Researcher: The target is a STAS/SEC14 domain-containing protein from Alphaproteobacteria: MPLYWTIDSRAELVLCEAEGDVSLSDAMTFLRTLSGAKVTHYRKLFDGRNGTSSMSAQELLMITAEIRSYHSIGKMGALAIISRPDQTEPFARVLGALAMADRPMRLFDSPTRARNWLEAQTRVQPGSEN

The starting binder is a nanobody: ELQLVESGGGLVQAGGSLTVSCAASGDVFAIAAMGWSRQAPGKERELVAEIILNGLKNYADTVKGRFTISRDNAKNTLYLQMNSLKPEDTAMYYCAAVTYRDGLWTLHWGQGTQVTVSG

Structure prediction before any mutation:
């Protein structure tokens, strides 16, 4: 299983780790799990340091389209992504499409900095930011 | 600093066509993605179309087949060609761009251009 996640309703936080190759199907399962649990507004920490992806840019854009389909239920929570330094530049341009999801998003090479940044982000209430 | 200026909005009859443009200036070499969003009165802003730097395009289902996004990199101008317009396409259309610097993506918005479809 290439994606491992936990949902913490007390902290309103989603932690996700990637280990191995992450497919479009893996990503869609994760997103639909969050949508089904009604926690798309939670802050999210995605640790991709031990993951890889052979997803095309088109497949990544399909993920963006799925995320946007959740706009009818409210704003998305902030997303912190942890990656290895050698992963950052190849993906930076493609990951710009994810930033169009109208939420704070940032890439880190440090778990500590990613957590600190994410903890500083305002929690989003279901149905509205205000 | 990146600046985005939209133009080309206006009034058009249902079934008609219109092109809106977005001129980008300033920090244009940091742009990772650009797109168009729209907001109708009383509704949330929604993504209409986007284009990433490698040329791949994505469209909302409601505009697929009718709208075309393109970018002229030499002029740093984003276009949205809108065909077969419907009254439900009436909205303020916003240009959006994402820049990438030092691990940070920053979302930039233009002021918007009004598109009104009558009939």
């Amino acid at each position: 299983m290439p994606l491992y996640w936990t949902i913490d309703s007390r902290a309103e936080l989603v932690l996700c780790e990637a280990e191995g190759d992450v497919s479009l199907s893996d990503a869609m399962t994760f997103l639909r799990t969050l949508s089904g649990a009604k926690v798309t507004h939670y802050r999210k920490l995605f640790d991709g340091r031990n993951g890889t992806s052979s997803m095309s840019a088109q497949e990544l854009l399909m993920i963006t389209a799925e995320i946007r389909s959740y706009h009818s239920i409210g704003k998305m929570g902030a997303l912190a992504i942890i990656s290895r330094p050698d992963q950052t530049e190849p993906f930076a341009r493609v990951l710009g499409a994810l930033a169009m999801a109208d939420r704070p998003m940032r890439l880190f090479d440090s778990p500590t900095r990613a957590r600190n940044w994410l903890e500083a982000q305002t929690r989003v209430q279901p149905g509205s930011e205000n | 600093e990146l600046q985005l200026v939209e133009s080309g909005g206006g009034l058009v009859q249902a079934g008609g066509s219109l092109t809106v443009s977005c001129a980008a200036s300033g920090d244009v070499f940091a742009i990772a993605a650009m797109g168009w969003s729209r907001q109708a009165p009383g509704k949330e802003r929604e993504l209409v179309a986007e284009i990433i730097l490698n040329g791949l395009k994505n469209y909302a289902d409601t505009v697929k087949g009718r709208f075309t996004i393109s970018r002229d990199n030499a002029k740093n101008t984003l276009y949205l060609q809108m065909n077969s317009l419907k009254p439900e396409d009436t909205a303020m259309y916003y240009c959006a761009a994402v820049t990438y610097r030092d691990g940070l993506w920053t979302l930039h918005w233009g002021q918007g251009t009004q598109v009104t479809v009558s009939g």

Numbering each chain sequentially, without an antibody scheme, where do they meet?

Modeller: The nanobody covers target helices around Ala57 to Arg68 and Ala92 to Ala99, and its CDR3 loop reaches the target strand from Met105 to Leu107. All structures and outcomes here are computed, with no experimental support.

Researcher: What do Val98→Lys and Tyr100→Leu do together in the binder's CDR3?

Modeller: Predicted affinity decreases. Val98 originally rests against target Ala99 and Met100, and Tyr100 against target Ala92, but the variant has no reliable placement. A charge may suit that nonpolar patch poorly, though either mutation could be responsible.

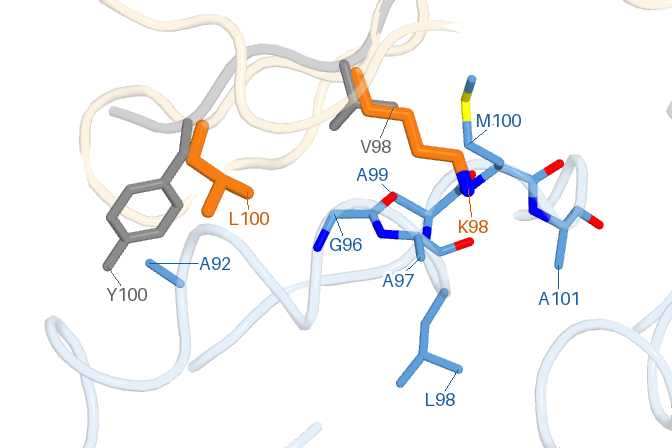
Val98→Lys and Tyr100→Leu are overlaid on the earlier pose, with old side chains gray, new ones orange, and target residues including Ala92, Ala99 and Met100 blue. Here and below, any dashes link polar atoms that lie close in one sampled model; a bond that most other predictions lack is treated as absent in the text.

Researcher: How about Ala32→Tyr with Val98→Tyr?

Modeller: The pair is expected to hurt. Ala32, in CDR1, only grazes target Ala92, Arg93 and Gly96. Two large rings may crowd this helix, but the binding geometry becomes too uncertain to tell.

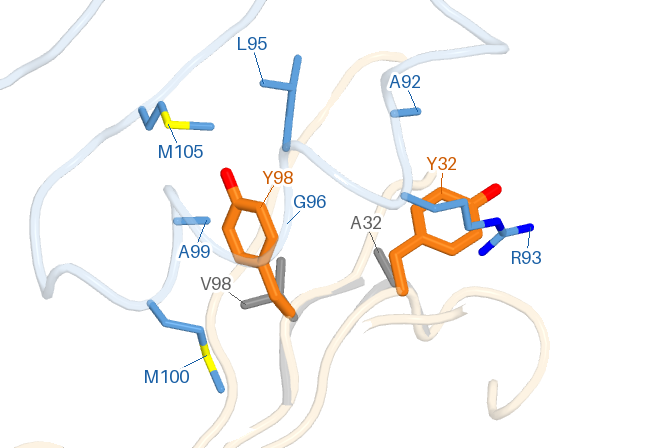
Ala32→Tyr and Val98→Tyr are overlaid on the earlier pose near target Arg93, Gly96 and Met100.

Researcher: And Ile31→Trp with Val98→Leu?

Modeller: The predicted effect is negative. Ile31, in CDR1, has no consistent target contact, and neither replacement can be placed with confidence. Leucine keeps position 98 nonpolar, so added bulk at either site is a possible cause.

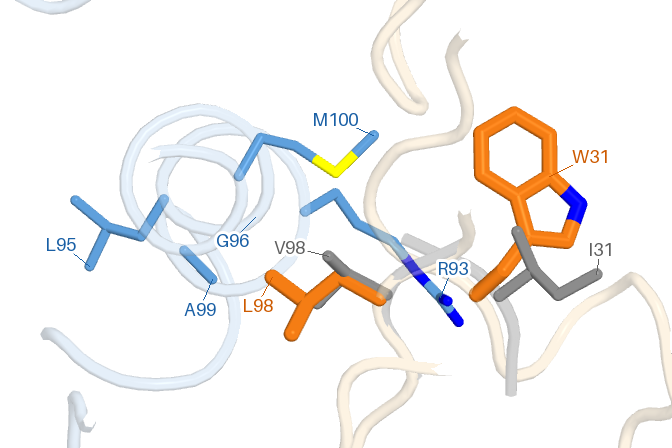
Ile31→Trp and Val98→Leu appear on the earlier pose beside target Arg93, Ala99 and Met100.

Researcher: What happens with Trp105→Leu alone?

Modeller: Predicted affinity is lower. This CDR3 tryptophan hydrogen-bonds to the backbone of target Ala92 and lies against target Ala92, Leu95, Ala99, Met105, Arg106 and Leu107, bridging helix and strand. Leucine lacks both the broad ring and its hydrogen-bond donor, probably explaining why no dependable pose remains.

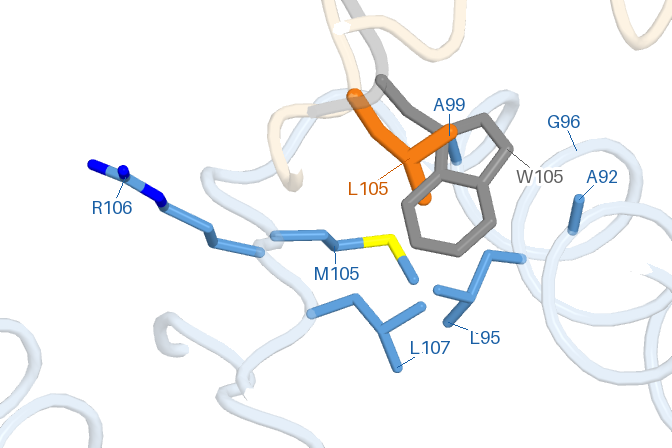
Trp105→Leu is shown among target Ala92, Leu95, Met105 and Leu107.

Researcher: What about Glu50→Val plus Trp105→Ser?

Modeller: Their predicted effect is negative, with no settled binding mode. Glu50, in CDR2, only brushes target Leu61, Thr64, Ala97 and Met100. Given the previous round, losing tryptophan could suffice, while valine's share is unknown.

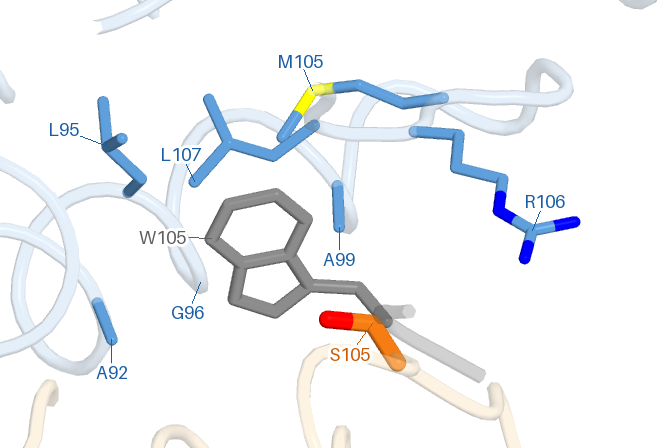
Trp105→Ser is superimposed on the earlier pose near target Ala92, Leu95 and Met105.

Researcher: And Trp105→Ser paired with Leu104→Asp?

Modeller: Predicted affinity decreases again. Leu104 leans on target Arg106. Aspartate could in principle pair with that arginine, but no trustworthy pose supports this, and serine is far too small to fill the tryptophan's space.

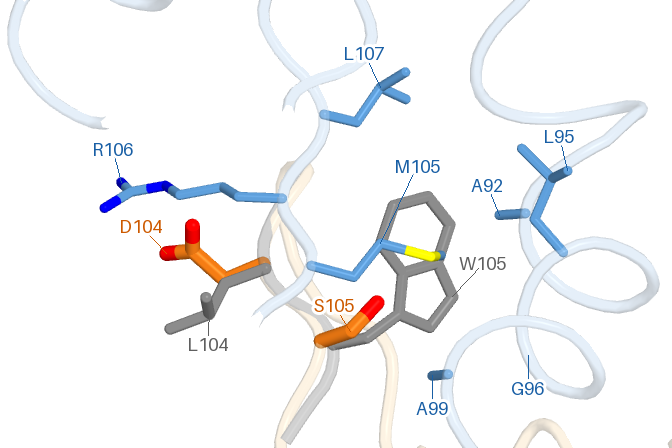
Leu104→Asp and Trp105→Ser are laid onto the earlier pose beside target Met105, Arg106 and Leu107.

Researcher: Staying in that loop, what does Gly103→Ile do?

Modeller: It is expected to hurt. Gly103 makes a backbone-to-backbone hydrogen bond with target Leu107, whereas the isoleucine variant cannot be positioned reliably. The loop may need glycine's small size or conformational freedom.

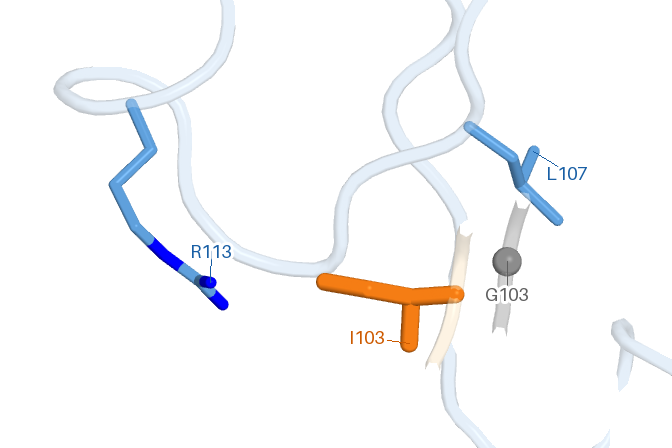
Gly103→Ile is drawn with target Leu107 and Arg113.

Researcher: How does Phe29→Gln with Val98→Tyr fare?

Modeller: Predicted affinity is lower, and the pose is uncertain. Phe29, in CDR1, makes no lasting target contact but might support its own loop. Tyrosine may fit poorly where valine meets target Ala99 and Met100, although this round cannot separate the mutations.

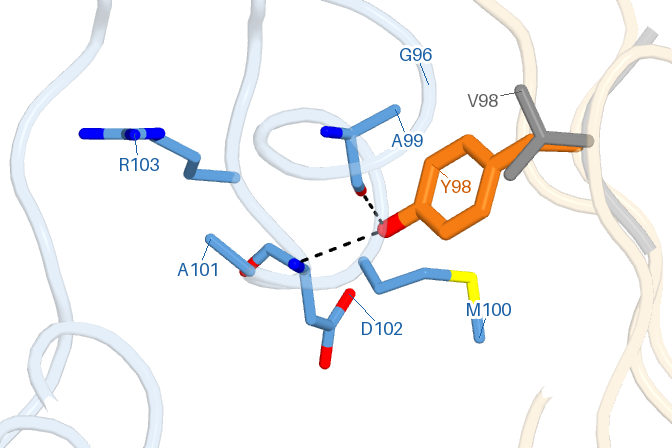
Val98→Tyr is shown near target Gly96, Ala99 and Met100.

Researcher: Moving to CDR2, what about Leu56→Phe?

Modeller: The predicted effect is negative. Leu56 sits against target Ala57 and Gln58, and phenylalanine yields no convincing arrangement. Both side chains are hydrophobic, which suggests that shape matters here.

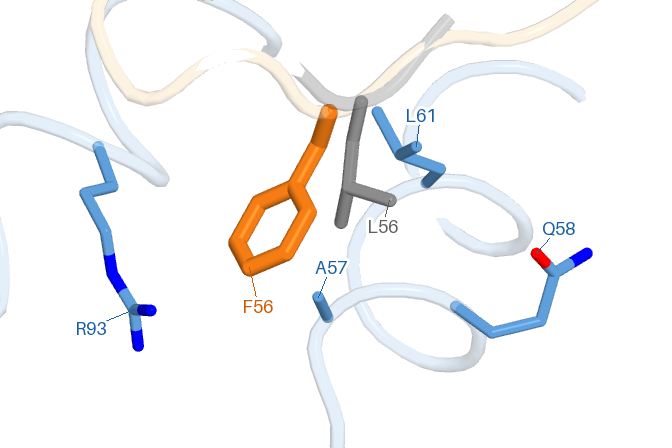
Leu56→Phe appears beside target Ala57, Gln58 and Leu61.

Researcher: And the smaller Leu56→Val, together with Lys57→Leu?

Modeller: Predicted affinity decreases. Valine may fall short of target Ala57 and Gln58, while the original Lys57 only skims target Leu61. The new contacts are unresolved, so neither mutation can be singled out.

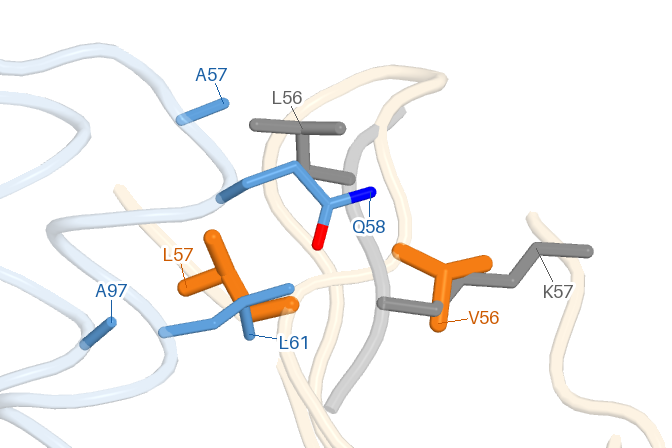
Leu56→Val and Lys57→Leu are drawn with target Ala57, Gln58 and Leu61.

Researcher: What comes of Glu50→Tyr with Leu56→His?

Modeller: They are expected to hurt, so the starting design remains the running best. Histidine puts a polar ring where leucine meets target Ala57 and Gln58, and tyrosine enlarges a lightly contacting position. Without a reliable pose, poor fit is only an inference.

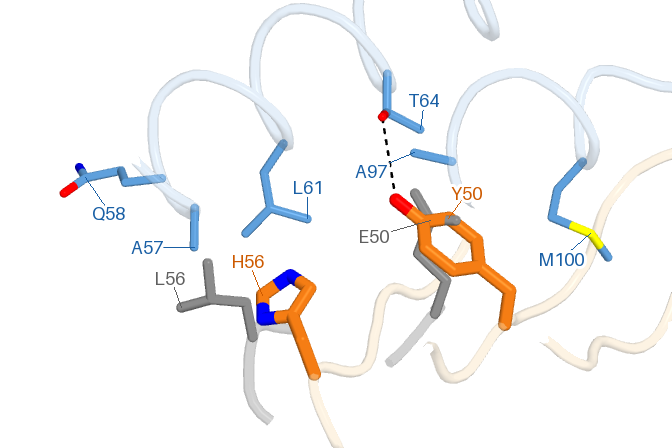
Glu50→Tyr and Leu56→His are shown near target Ala57, Gln58, Leu61 and Thr64.

Researcher: What does Tyr100→Phe do?

Modeller: Predicted affinity increases, making this the running best. Tyrosine contacts target Ala92, while phenylalanine also reaches target Thr88 and Leu107. Removing the hydroxyl probably lets the ring settle between helix and strand. The gain comes despite binder Asn58 losing its contact with target Leu61.

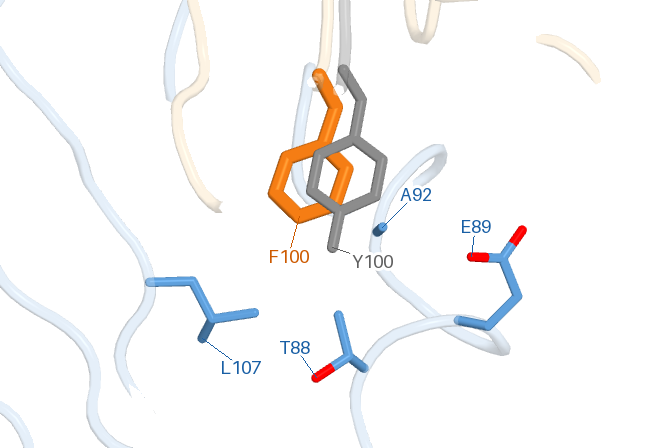
Tyr100→Phe appears among target Thr88, Ala92 and Leu107.

Researcher: On that background, how about Ile52→Leu and Leu53→Tyr?

Modeller: The predicted effect is positive, and both join Phe100 in the running best. Ile52, which by now touches target Leu61, gives way to a leucine against target Ala97. Tyr53 keeps the contact with target Arg93, whose flat charged group may suit an aromatic neighbour.

Elsewhere, target Leu98 gains packing from binder Leu47 and Ala96, and its backbone hydrogen-bonds with binder Glu50. That glutamate gives up a salt bridge to target Arg68, and binder Val98 leaves target Ala99 and Met100. Better burial of target Leu98 may explain the gain, but neither mutation can be credited alone.

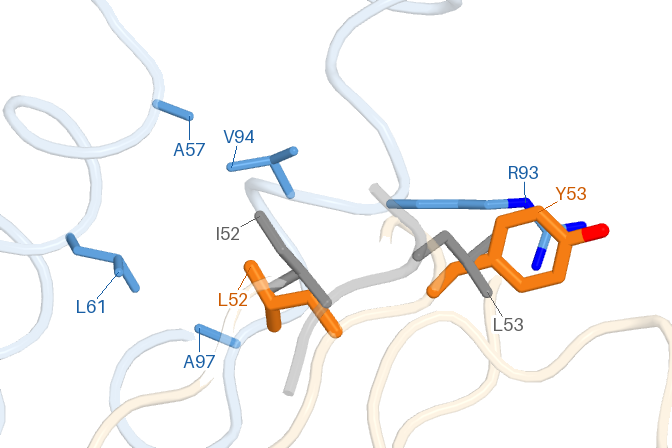
Ile52→Leu and Leu53→Tyr are drawn with target Leu61, Arg93 and Ala97.

Researcher: What about Tyr53→Phe with Val98→Lys?

Modeller: Predicted affinity is far lower, and no credible pose emerges. In the running best, Tyr53 meets target Arg93, and Val98 nestles against target Gly96, Leu98 and Ala101. Burying lysine there is plausibly costly, though losing the tyrosine hydroxyl may contribute.

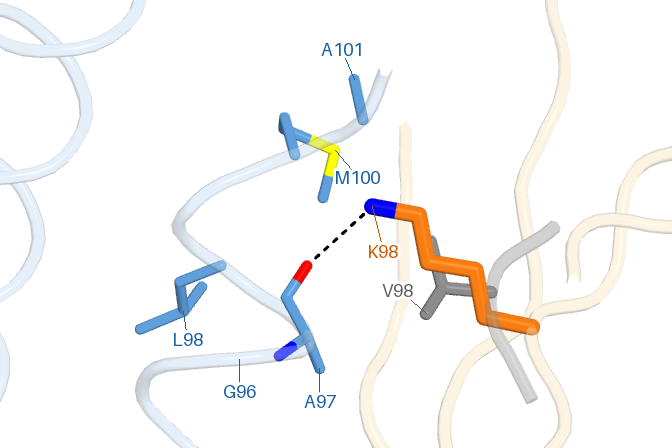
Val98→Lys is shown beside target Gly96, Leu98 and Ala101.

Researcher: And Gly103→Leu?

Modeller: Predicted affinity decreases sharply, so glycine stays. Leucine keeps the backbone hydrogen bond to target Leu107 and adds packing against it, so local contacts do not explain the result. Farther away, binder Leu47 and Glu50 lose target Leu98, and binder Leu56 loses target Leu61. Glu50 regains its salt bridge with target Arg68, and binder Val98 returns to target Ala99 and Met100. As with isoleucine, a bulky side chain here may disturb how the whole nanobody sits.

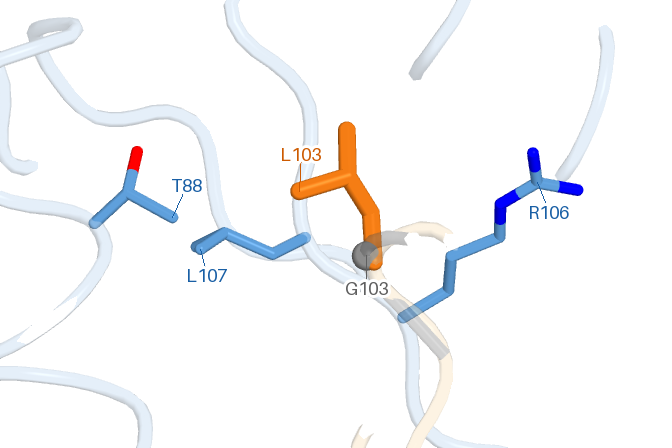
Gly103→Leu appears with target Thr88, Arg106 and Leu107.

Researcher: What does Ala32→Thr do?

Modeller: It is expected to help and is carried forward. Alanine makes only glancing contact with target Arg93 and Gly96, whereas threonine presses against Gly96 and hydrogen-bonds to its backbone. Glycine leaves the helix backbone accessible, which likely suits a short side chain with a hydroxyl.

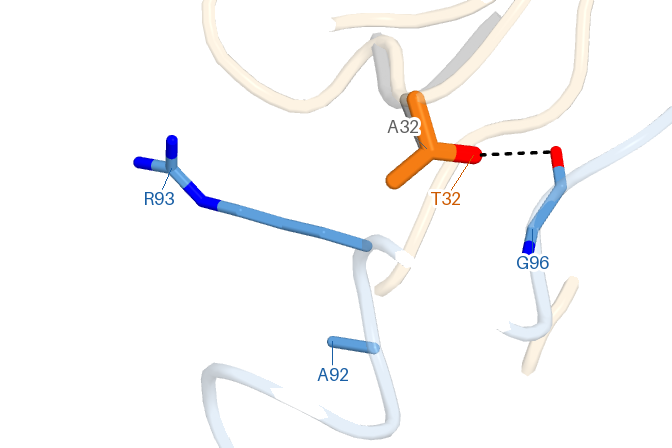
Ala32→Thr is drawn near target Ala92, Arg93 and Gly96.

Researcher: Which design ranks highest overall?

Modeller: The one carrying Ala32→Thr, Ile52→Leu, Leu53→Tyr and Tyr100→Phe, with a confidently modelled interface and far higher predicted affinity than the start: ELQLVESGGGLVQAGGSLTVSCAASGDVFAITAMGWSRQAPGKERELVAEILYNGLKNYADTVKGRFTISRDNAKNTLYLQMNSLKPEDTAMYYCAAVTFRDGLWTLHWGQGTQVTVSG

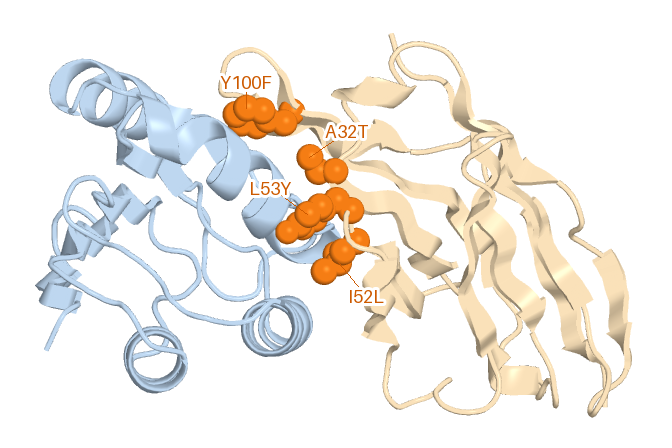
The whole complex shows the target in pale blue and the binder in pale orange, with side chains that differ from the start as orange spheres.

Researcher: What does this target want from a binder?

Modeller: The predictions favor a CDR3 that spans the target's helix and strand, with tryptophan at 105 for broad packing and hydrogen bonding, phenylalanine at 100, and glycine at 103 beside target Leu107. In CDR1, they favor threonine at 32, bonding to the backbone of target Gly96. In CDR2, they favor Leu52 and Tyr53 as a pair, plus leucine at 56. Binder Leu47, Glu50, Ala96 and Val98 surround target Leu98, and compact, nonpolar valine looks safest at binder position 98, although it is never changed alone.

They argue against shrinking binder Trp105, adding bulk at 103, or replacing Leu56 with a ring, and more tentatively against large or charged side chains at 98. An extra local contact is not expected to help if it costs the fit elsewhere.